# Fitting an antibody to a Bacillus DUF2187 protein

A surface that mixes carboxylates with aromatic and aliphatic side chains poses an awkward problem: a binder has to cover the greasy parts without stripping water from charges it cannot pair. Such is the site on our target, a DUF2187 domain-containing protein from Bacillus, and the binder is an antibody Fv. All structures and outcomes here are computed predictions, with no experimental check.

The target sequence: MDKVVTVKKGEFVHFSYRDDASLKFTGYVVSVLNNTIIVDISEDLQLKGYEEIESRQVVKHGCYEKIDMHTDKK

The starting Fv: VH: EVQLVESGGGLVQPGGSLKLSCAASGFTFNDYLMNWVRQAPGKGLEWVARISSLFGVIDTYYADSVKDRFTISRDDSKNTAYLQMNNLKTEDTAVYYCARPGKLRGEVFAYWGQGTLVTVSS VL: QTVVTQEPSLTVSPGGTVTLTCGSSTGAVTTRNNANWVQQKPGQAPRGLIGSTSNRISGTPARFSGSLLGGKAALTLSGVQPEDEAEYYCLLNYRGRIVFGGGTKLTVL

This is the structural model for those sequences.
């Protein structure tokens, strides 16, 4: 059964960090793959001051929420 | 000039509730996350909670000692952060500070308010 | 149970040099722990001094320097002034969780 992919490159998503679900991040989609997306969270990491968390995150489909925006990524 | 002013402290019985406010001025409030840090009388500093806003998305994070009892919030239109404290215990007695990071990455607590005293006592 | 450890107290003469340390129960402190230093004078609110291990926060006098030393974060005061008498807290960041040390009371005599 095919998954419905509702995001595309450059759109923003919000999701829970894999290693600690109490941590959440917002970033933009770099790539859309068959089962996952790759998300760049560099801006949120800078805001939050995290040094130990990678700026590129792999997120399974169904594990993120699309952020509705009308502007370029910030 | 960056200013942070806490209010809402007072005397409360165990099991009671209080809501603290942190009024901010002198900077673009929406660009910064906000922290609450507390200091029990004669003791050191303890981080309590953090709230951020990015692209309209609000994220919160809590110390284990206050999780499920305290709720941090913000109203960006009023340049104010809040700390709702429920089911207060005597060990929650402290001066509560709000604090803002600096402009550069990794400057966690550059600016502090004067603090507001919360006393939890029978 | 993560504990951040500081010397309880240190004494230094005016004009002298002193180094405060900040150790982690989880292992060696690295730049990834994002060490910060905070000053608190008696009866006053805290003030941020150092962020990102070694970065002086705006308004921090040049006599304050931050570093990593022997697997700990370190705050070195060179040319200590009487007004530097205060309590100094370090904090370490563990993936967003902030843990303060117990503080070092610095006495200038």

HC and LC mark the antibody's heavy and light chains, numbered sequentially along each chain rather than by an antibody scheme. Each design is compared with the parent, meaning the best design so far.

At the start, HC CDR2 lies against target Phe12, His14 and a helix running from Glu43 to Lys48. HC CDR3 and the LC loops meet the target loop that follows, around Tyr50 to Glu52.

## The heavy-chain loops and the edge of LC CDR3

With glutamine in place of HC Val57, in CDR2, the design is predicted to bind worse. Valine rests against target His14 and Ile67, a spot that plausibly suits a compact nonpolar group. The glutamine design cannot be placed reliably, so its contacts are unknown, and valine stays.

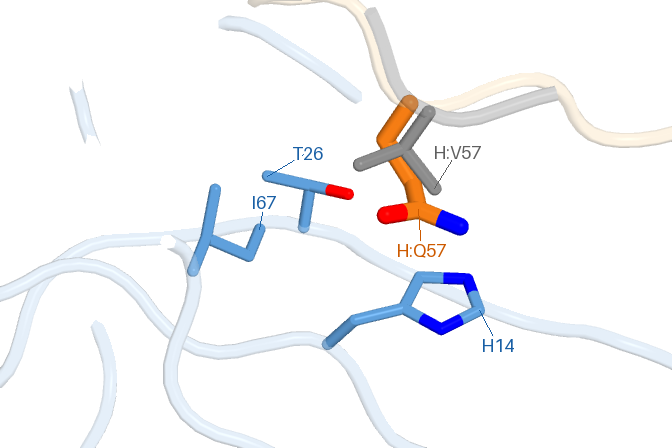
Glutamine in place of HC Val57, with the old side chain gray, the new one orange, and target His14, Thr26 and Ile67 blue. These views use one predicted model apiece and draw its polar contacts as dashes; the text follows the consensus of the predictions, so the two can differ.

Asparagine in place of HC Ser52, in the same loop, makes predicted affinity fall steeply. Serine only grazes target Leu47 and Lys48, and asparagine yields no trustworthy complex. I suspect there is little room for a larger residue beside the helix.

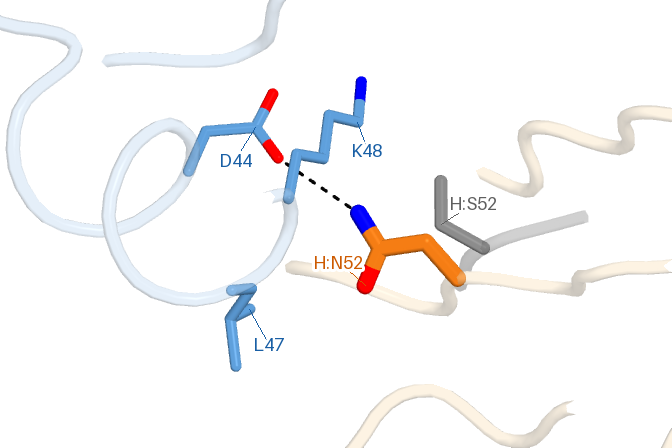
Asparagine in place of HC Ser52, near target Asp44, Leu47 and Lys48.

Phenylalanine in place of HC Tyr32, in CDR1, leaves predicted binding about the same. Either ring just brushes target Leu47, so the hydroxyl appears to matter little. Like other neutral edits, this one is not carried forward.

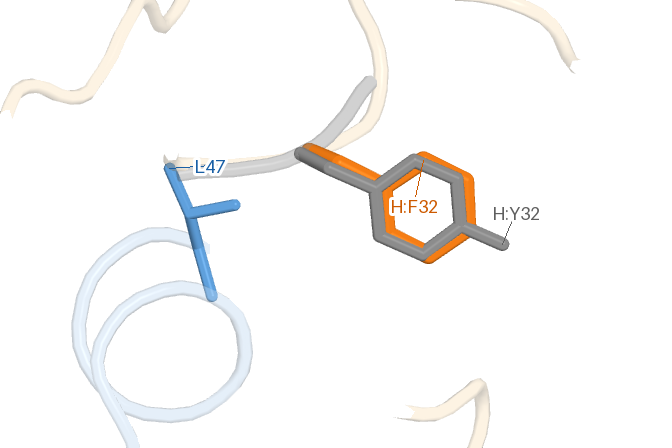
Phenylalanine in place of HC Tyr32, beside target Leu47.

In LC CDR3, glutamate in place of Gly96 also makes little difference to predicted affinity. Glycine hardly reaches target Tyr50, whereas glutamate hydrogen-bonds to target Ser22 and lies against Leu23. But its charge comes close to target Asp20, and among several shifts elsewhere HC Leu33 leaves target Lys48. Gains and costs may cancel.

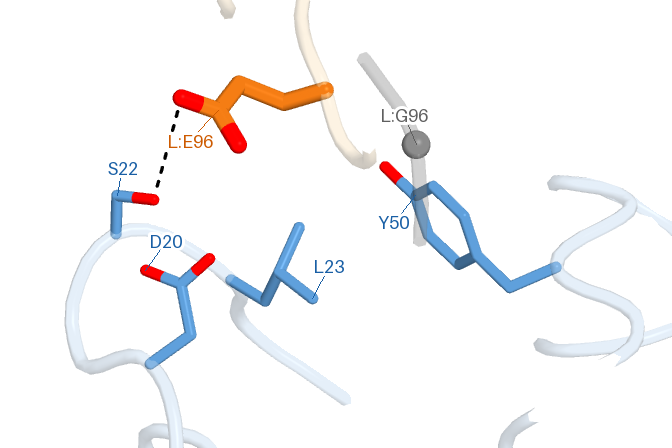
Glutamate in place of LC Gly96, among target Asp20, Ser22, Leu23 and Tyr50.

The design with proline in place of HC Leu33, in CDR1, is expected to be a much weaker binder. Leucine leans on target Lys48, while the proline design has no dependable placement. Proline removes both leucine's reach and a backbone NH, and it may distort the loop.

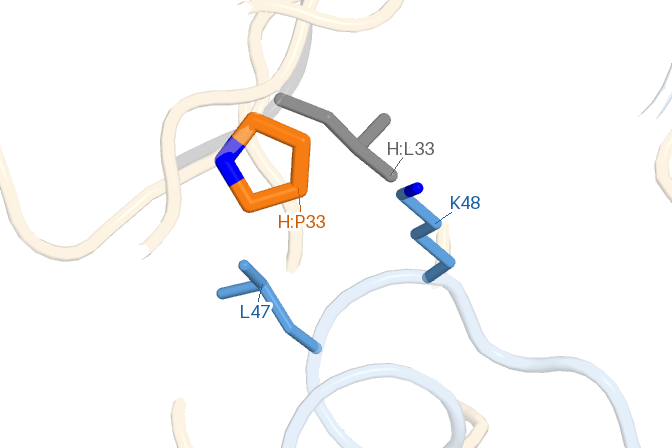
Proline in place of HC Leu33, near target Leu47 and Lys48.

Back in HC CDR2, serine in place of Phe55 gives weaker predicted binding. The ring spans target Phe12, Glu43 and Met69, and serine retains only Met69. Lost packing is the likely cost, and the starting design remains the parent.

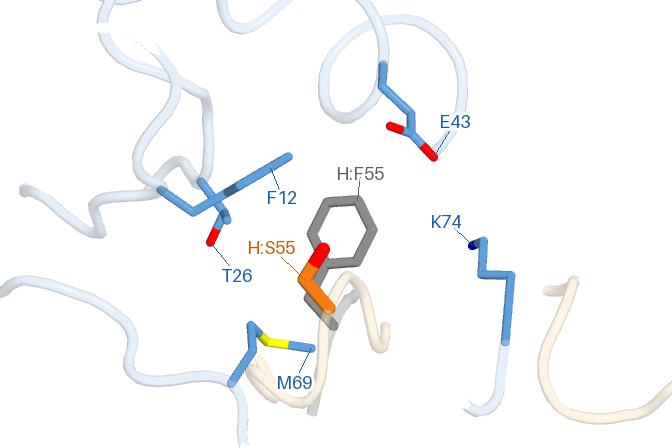
Serine in place of HC Phe55, facing target Phe12, Glu43 and Met69.

The next design combines asparagine in place of HC Ser53 with phenylalanine in place of LC Gly96, and predicted affinity rises. HC residue 53, in CDR2, skims target Leu47 either way. The new LC ring settles among target Tyr17, Leu23, Tyr50 and Ile53, a hydrophobic patch that glycine leaves largely uncovered. Elsewhere HC Ser52 and Asp59 pack against the target helix, and LC Arg95 loses its salt bridge to target Glu52. The ring is a tempting explanation, but the edits are not tested separately. Both pass into the new parent.

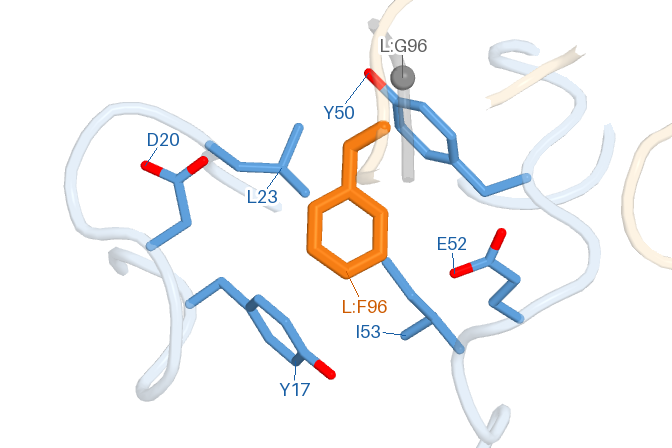
Phenylalanine in place of LC Gly96, with target Tyr17, Leu23, Tyr50 and Ile53.

## Along the target helix and the loop beyond

Isoleucine in place of HC Leu54 is predicted to bind far worse. This CDR2 leucine lies against target Glu43 and Asp44 at the start of the helix, and its isomer gives no credible pose. With size and hydrophobicity nearly unchanged, shape is the probable issue: branching next to the backbone may not fit here.

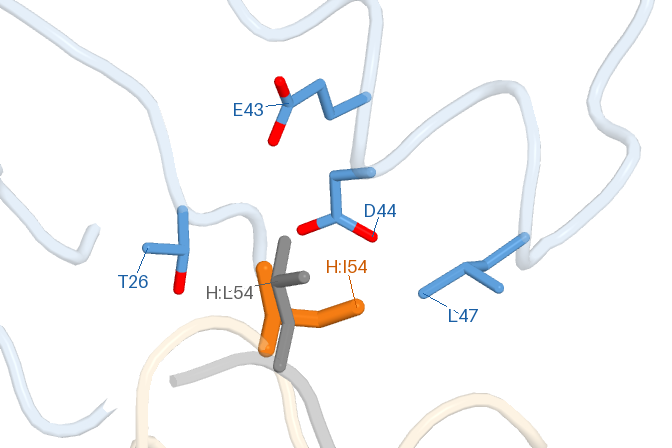
Isoleucine in place of HC Leu54, near target Thr26, Glu43, Asp44 and Leu47.

With serine in place of HC Asn30, predicted affinity holds steady. Neither residue makes a lasting contact with the target from this part of CDR1, so there is apparently little to gain or lose.

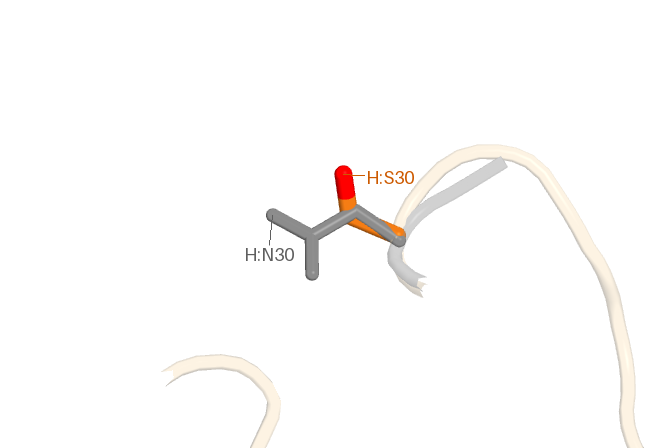
Serine in place of HC Asn30, with no target residue near enough to draw.

In HC CDR3, leucine in place of Arg105 is predicted to bind about as well as the parent. Arginine rests on target Gln46, hydrogen-bonds to the Tyr50 backbone and forms a salt bridge with Glu51. Leucine simply packs against target Gly49 and Glu51. Arginine's polar contacts may only just repay the cost of shedding water.

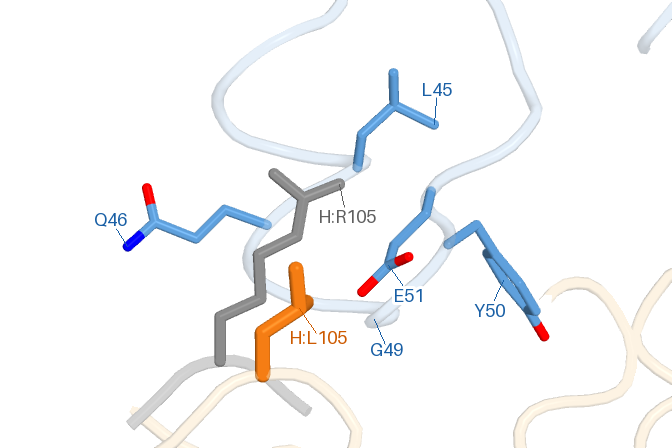
Leucine in place of HC Arg105, alongside target Gln46, Gly49, Tyr50 and Glu51.

Histidine in place of HC Arg105 likewise leaves predicted binding essentially unchanged. The ring touches target Glu51 and hydrogen-bonds to it, giving up arginine's wider reach. Quite different chemistries seem acceptable here, and the parent keeps arginine.

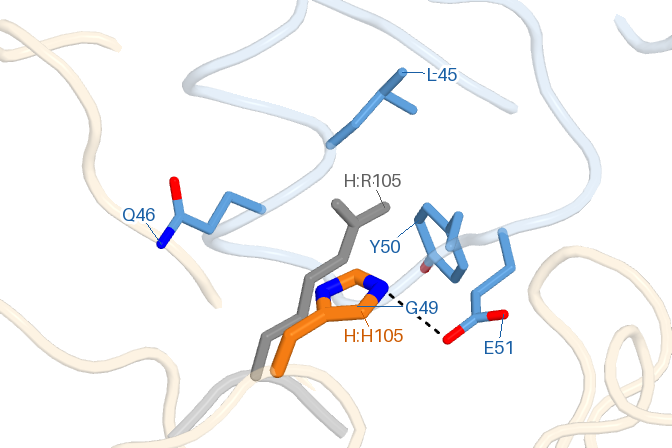
Histidine in place of HC Arg105, alongside target Gln46, Tyr50 and Glu51.

## HC CDR2 at the target strands, with LC CDR1

Glutamine in place of HC Phe55, together with arginine in place of LC Thr31 in CDR1, makes predicted affinity fall. Glutamine keeps target Phe12 but loses Glu43 and Met69, while either LC residue scarcely meets target Glu51. The framework residue HC Tyr61 also lets go of target Asp20 and Ser22. Losing the ring would fit the serine result, though this pair cannot assign the blame. Neither edit is kept.

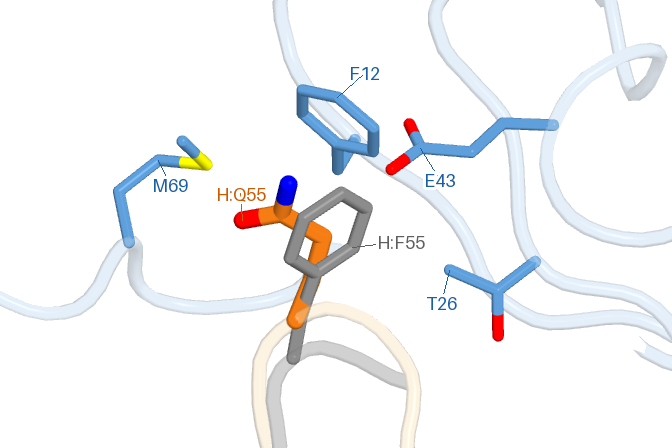
Glutamine in place of HC Phe55, facing target Phe12, Glu43 and Met69.

With histidine in place of HC Phe55 as its only edit, the design is predicted to bind better. Histidine still lays a flat ring against target Phe12 and Glu43, and although the Met69 contact drops away, it adds a hydrogen bond to Glu43. A polar ring seems well matched to a spot where an aromatic residue adjoins an acid. This design becomes the parent.

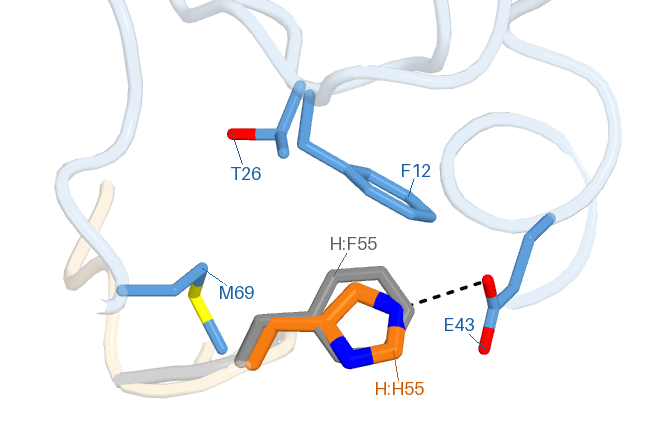
Histidine in place of HC Phe55, facing target Phe12, Glu43 and Met69.

Leucine in place of HC Asp59, paired with glycine in place of LC Arg32, gives far weaker predicted binding. Despite lying near target Asp44, the aspartate hydrogen-bonds to target His14 and forms a salt bridge with Lys48, while the arginine lies along target Glu52. After the edits the antibody sits differently, with leucine on target Phe12 and glycine faintly touching Lys48 and Tyr50. Aspartate's polar contacts may help set the orientation, but either edit could be responsible, and both are dropped.

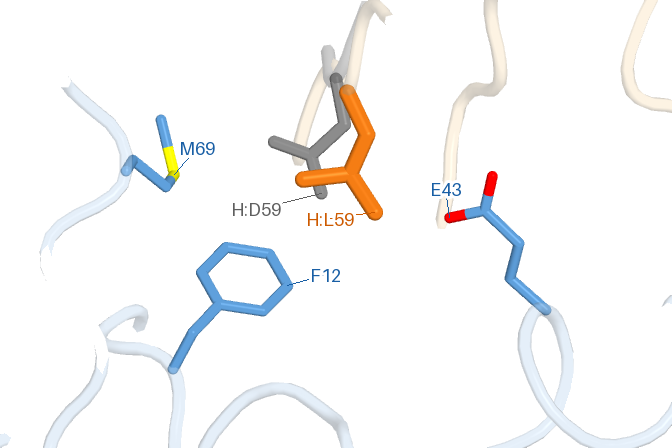
Leucine in place of HC Asp59, near target Phe12, Glu43 and Met69, with the old binder laid onto the new pose.

## The light-chain loops and the Phe12 patch

Valine in place of LC Phe96 is expected to make a stronger binder. It gives up the ring's contacts with target Tyr17, Tyr50 and Ile53, keeping Leu23 and adding Ser22. Meanwhile HC Tyr61 gains a hydrogen bond to the backbone of target Lys24, and the backbone of LC Arg95 gains one to target Tyr50. Perhaps a smaller nonpolar residue lets its neighbours seat better. Glutamate reaches the same target residues without benefit, possibly because of its charge. Valine is carried forward.

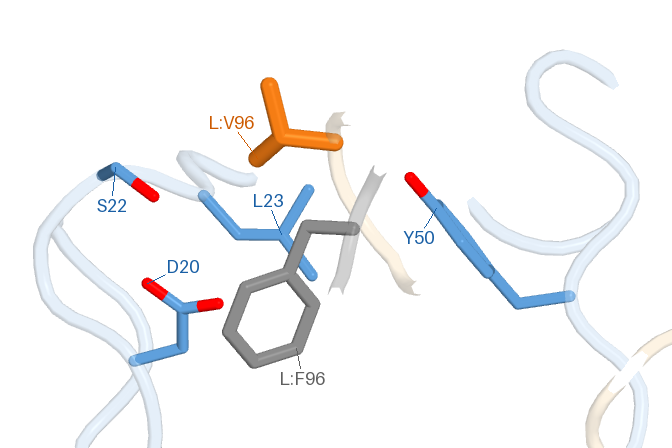
Valine in place of LC Phe96, near target Ser22, Leu23 and Tyr50, with the old binder laid onto the new pose.

Alanine in place of LC Arg32 hardly moves predicted affinity. Both side chains touch target Glu52, so the positive charge looks dispensable, though the parent retains it. This points suspicion toward HC Asp59 in the earlier pair, with the caveat that alanine and glycine can affect a loop differently.

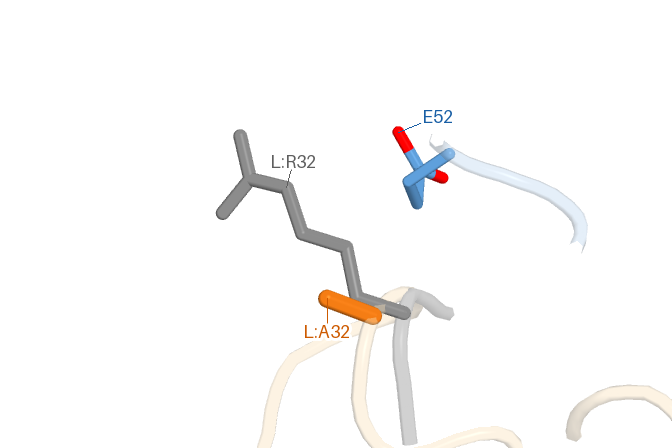
Alanine in place of LC Arg32, beside target Glu52.

With leucine in place of LC Arg95, in CDR3, predicted binding is stronger. In this parent the arginine no longer has its original salt bridges and rests against target Ile53. Leucine packs against target Leu23 instead and preserves the backbone hydrogen bond to Tyr50. Exchanging an unpaired charge for a hydrocarbon probably suits this greasy patch, and the edit joins the parent.

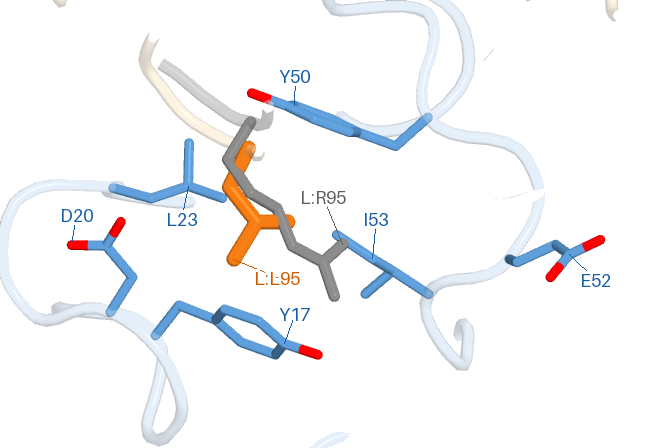
Leucine in place of LC Arg95, among target Leu23, Tyr50 and Ile53.

Tyrosine in place of HC His55 is predicted to bind about equally well. Both rings lie against target Phe12 and Glu43 and hydrogen-bond to Glu43, although only histidine, in this parent, also reaches Met69. The tie supports the idea that a ring bearing a hydrogen-bond donor is what counts. Histidine stays.

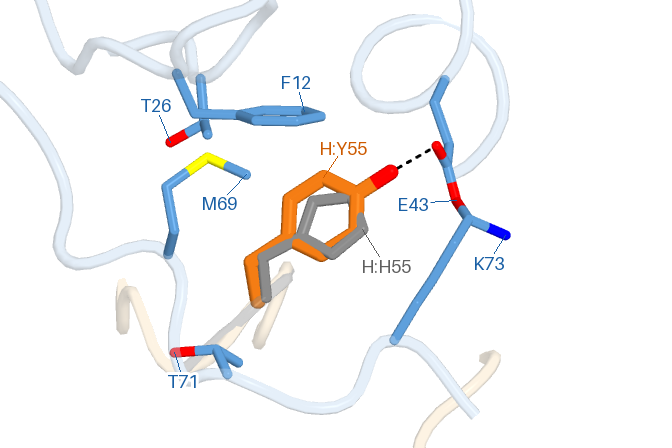
Tyrosine in place of HC His55, facing target Phe12, Glu43 and Met69.

## The interface as a whole

The best design carries HC Asn53 and His55 with LC Leu95 and Val96. It is predicted to bind far better than the start, and its interface is modelled with confidence.

Its sequence: VH: EVQLVESGGGLVQPGGSLKLSCAASGFTFNDYLMNWVRQAPGKGLEWVARISNLHGVIDTYYADSVKDRFTISRDDSKNTAYLQMNNLKTEDTAVYYCARPGKLRGEVFAYWGQGTLVTVSS VL: QTVVTQEPSLTVSPGGTVTLTCGSSTGAVTTRNNANWVQQKPGQAPRGLIGSTSNRISGTPARFSGSLLGGKAALTLSGVQPEDEAEYYCLLNYLVRIVFGGGTKLTVL

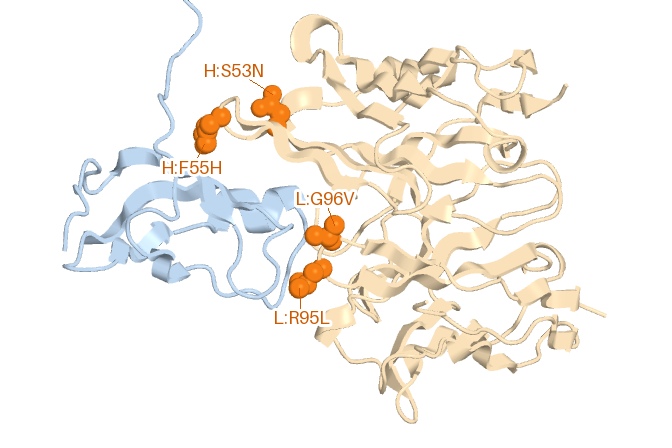
The whole final complex, with the target pale blue, the binder pale orange and the side chains that differ from the start as orange spheres.

The predictions favor a closely fitted HC CDR2 across the target's strands and helix. That means a small serine at HC 52, leucine at 54, valine at 57 and, at 55, a ring that can cover target Phe12 while hydrogen-bonding to Glu43. HC Leu33 and probably HC Asp59 are worth preserving around target Lys48. In LC CDR3 they favor aliphatic side chains against target Leu23, with leucine at LC 95 and the compact valine at 96.

HC 30, 32 and 105 and LC 32 tolerate the substitutions tried, and the target's acidity alone seems a poor reason to choose arginine. The changes to avoid, as modelled, are added bulk at HC 52, branching next to the backbone at HC 54, loss of the ring at HC 55, a long polar residue at HC 57 and proline at HC 33.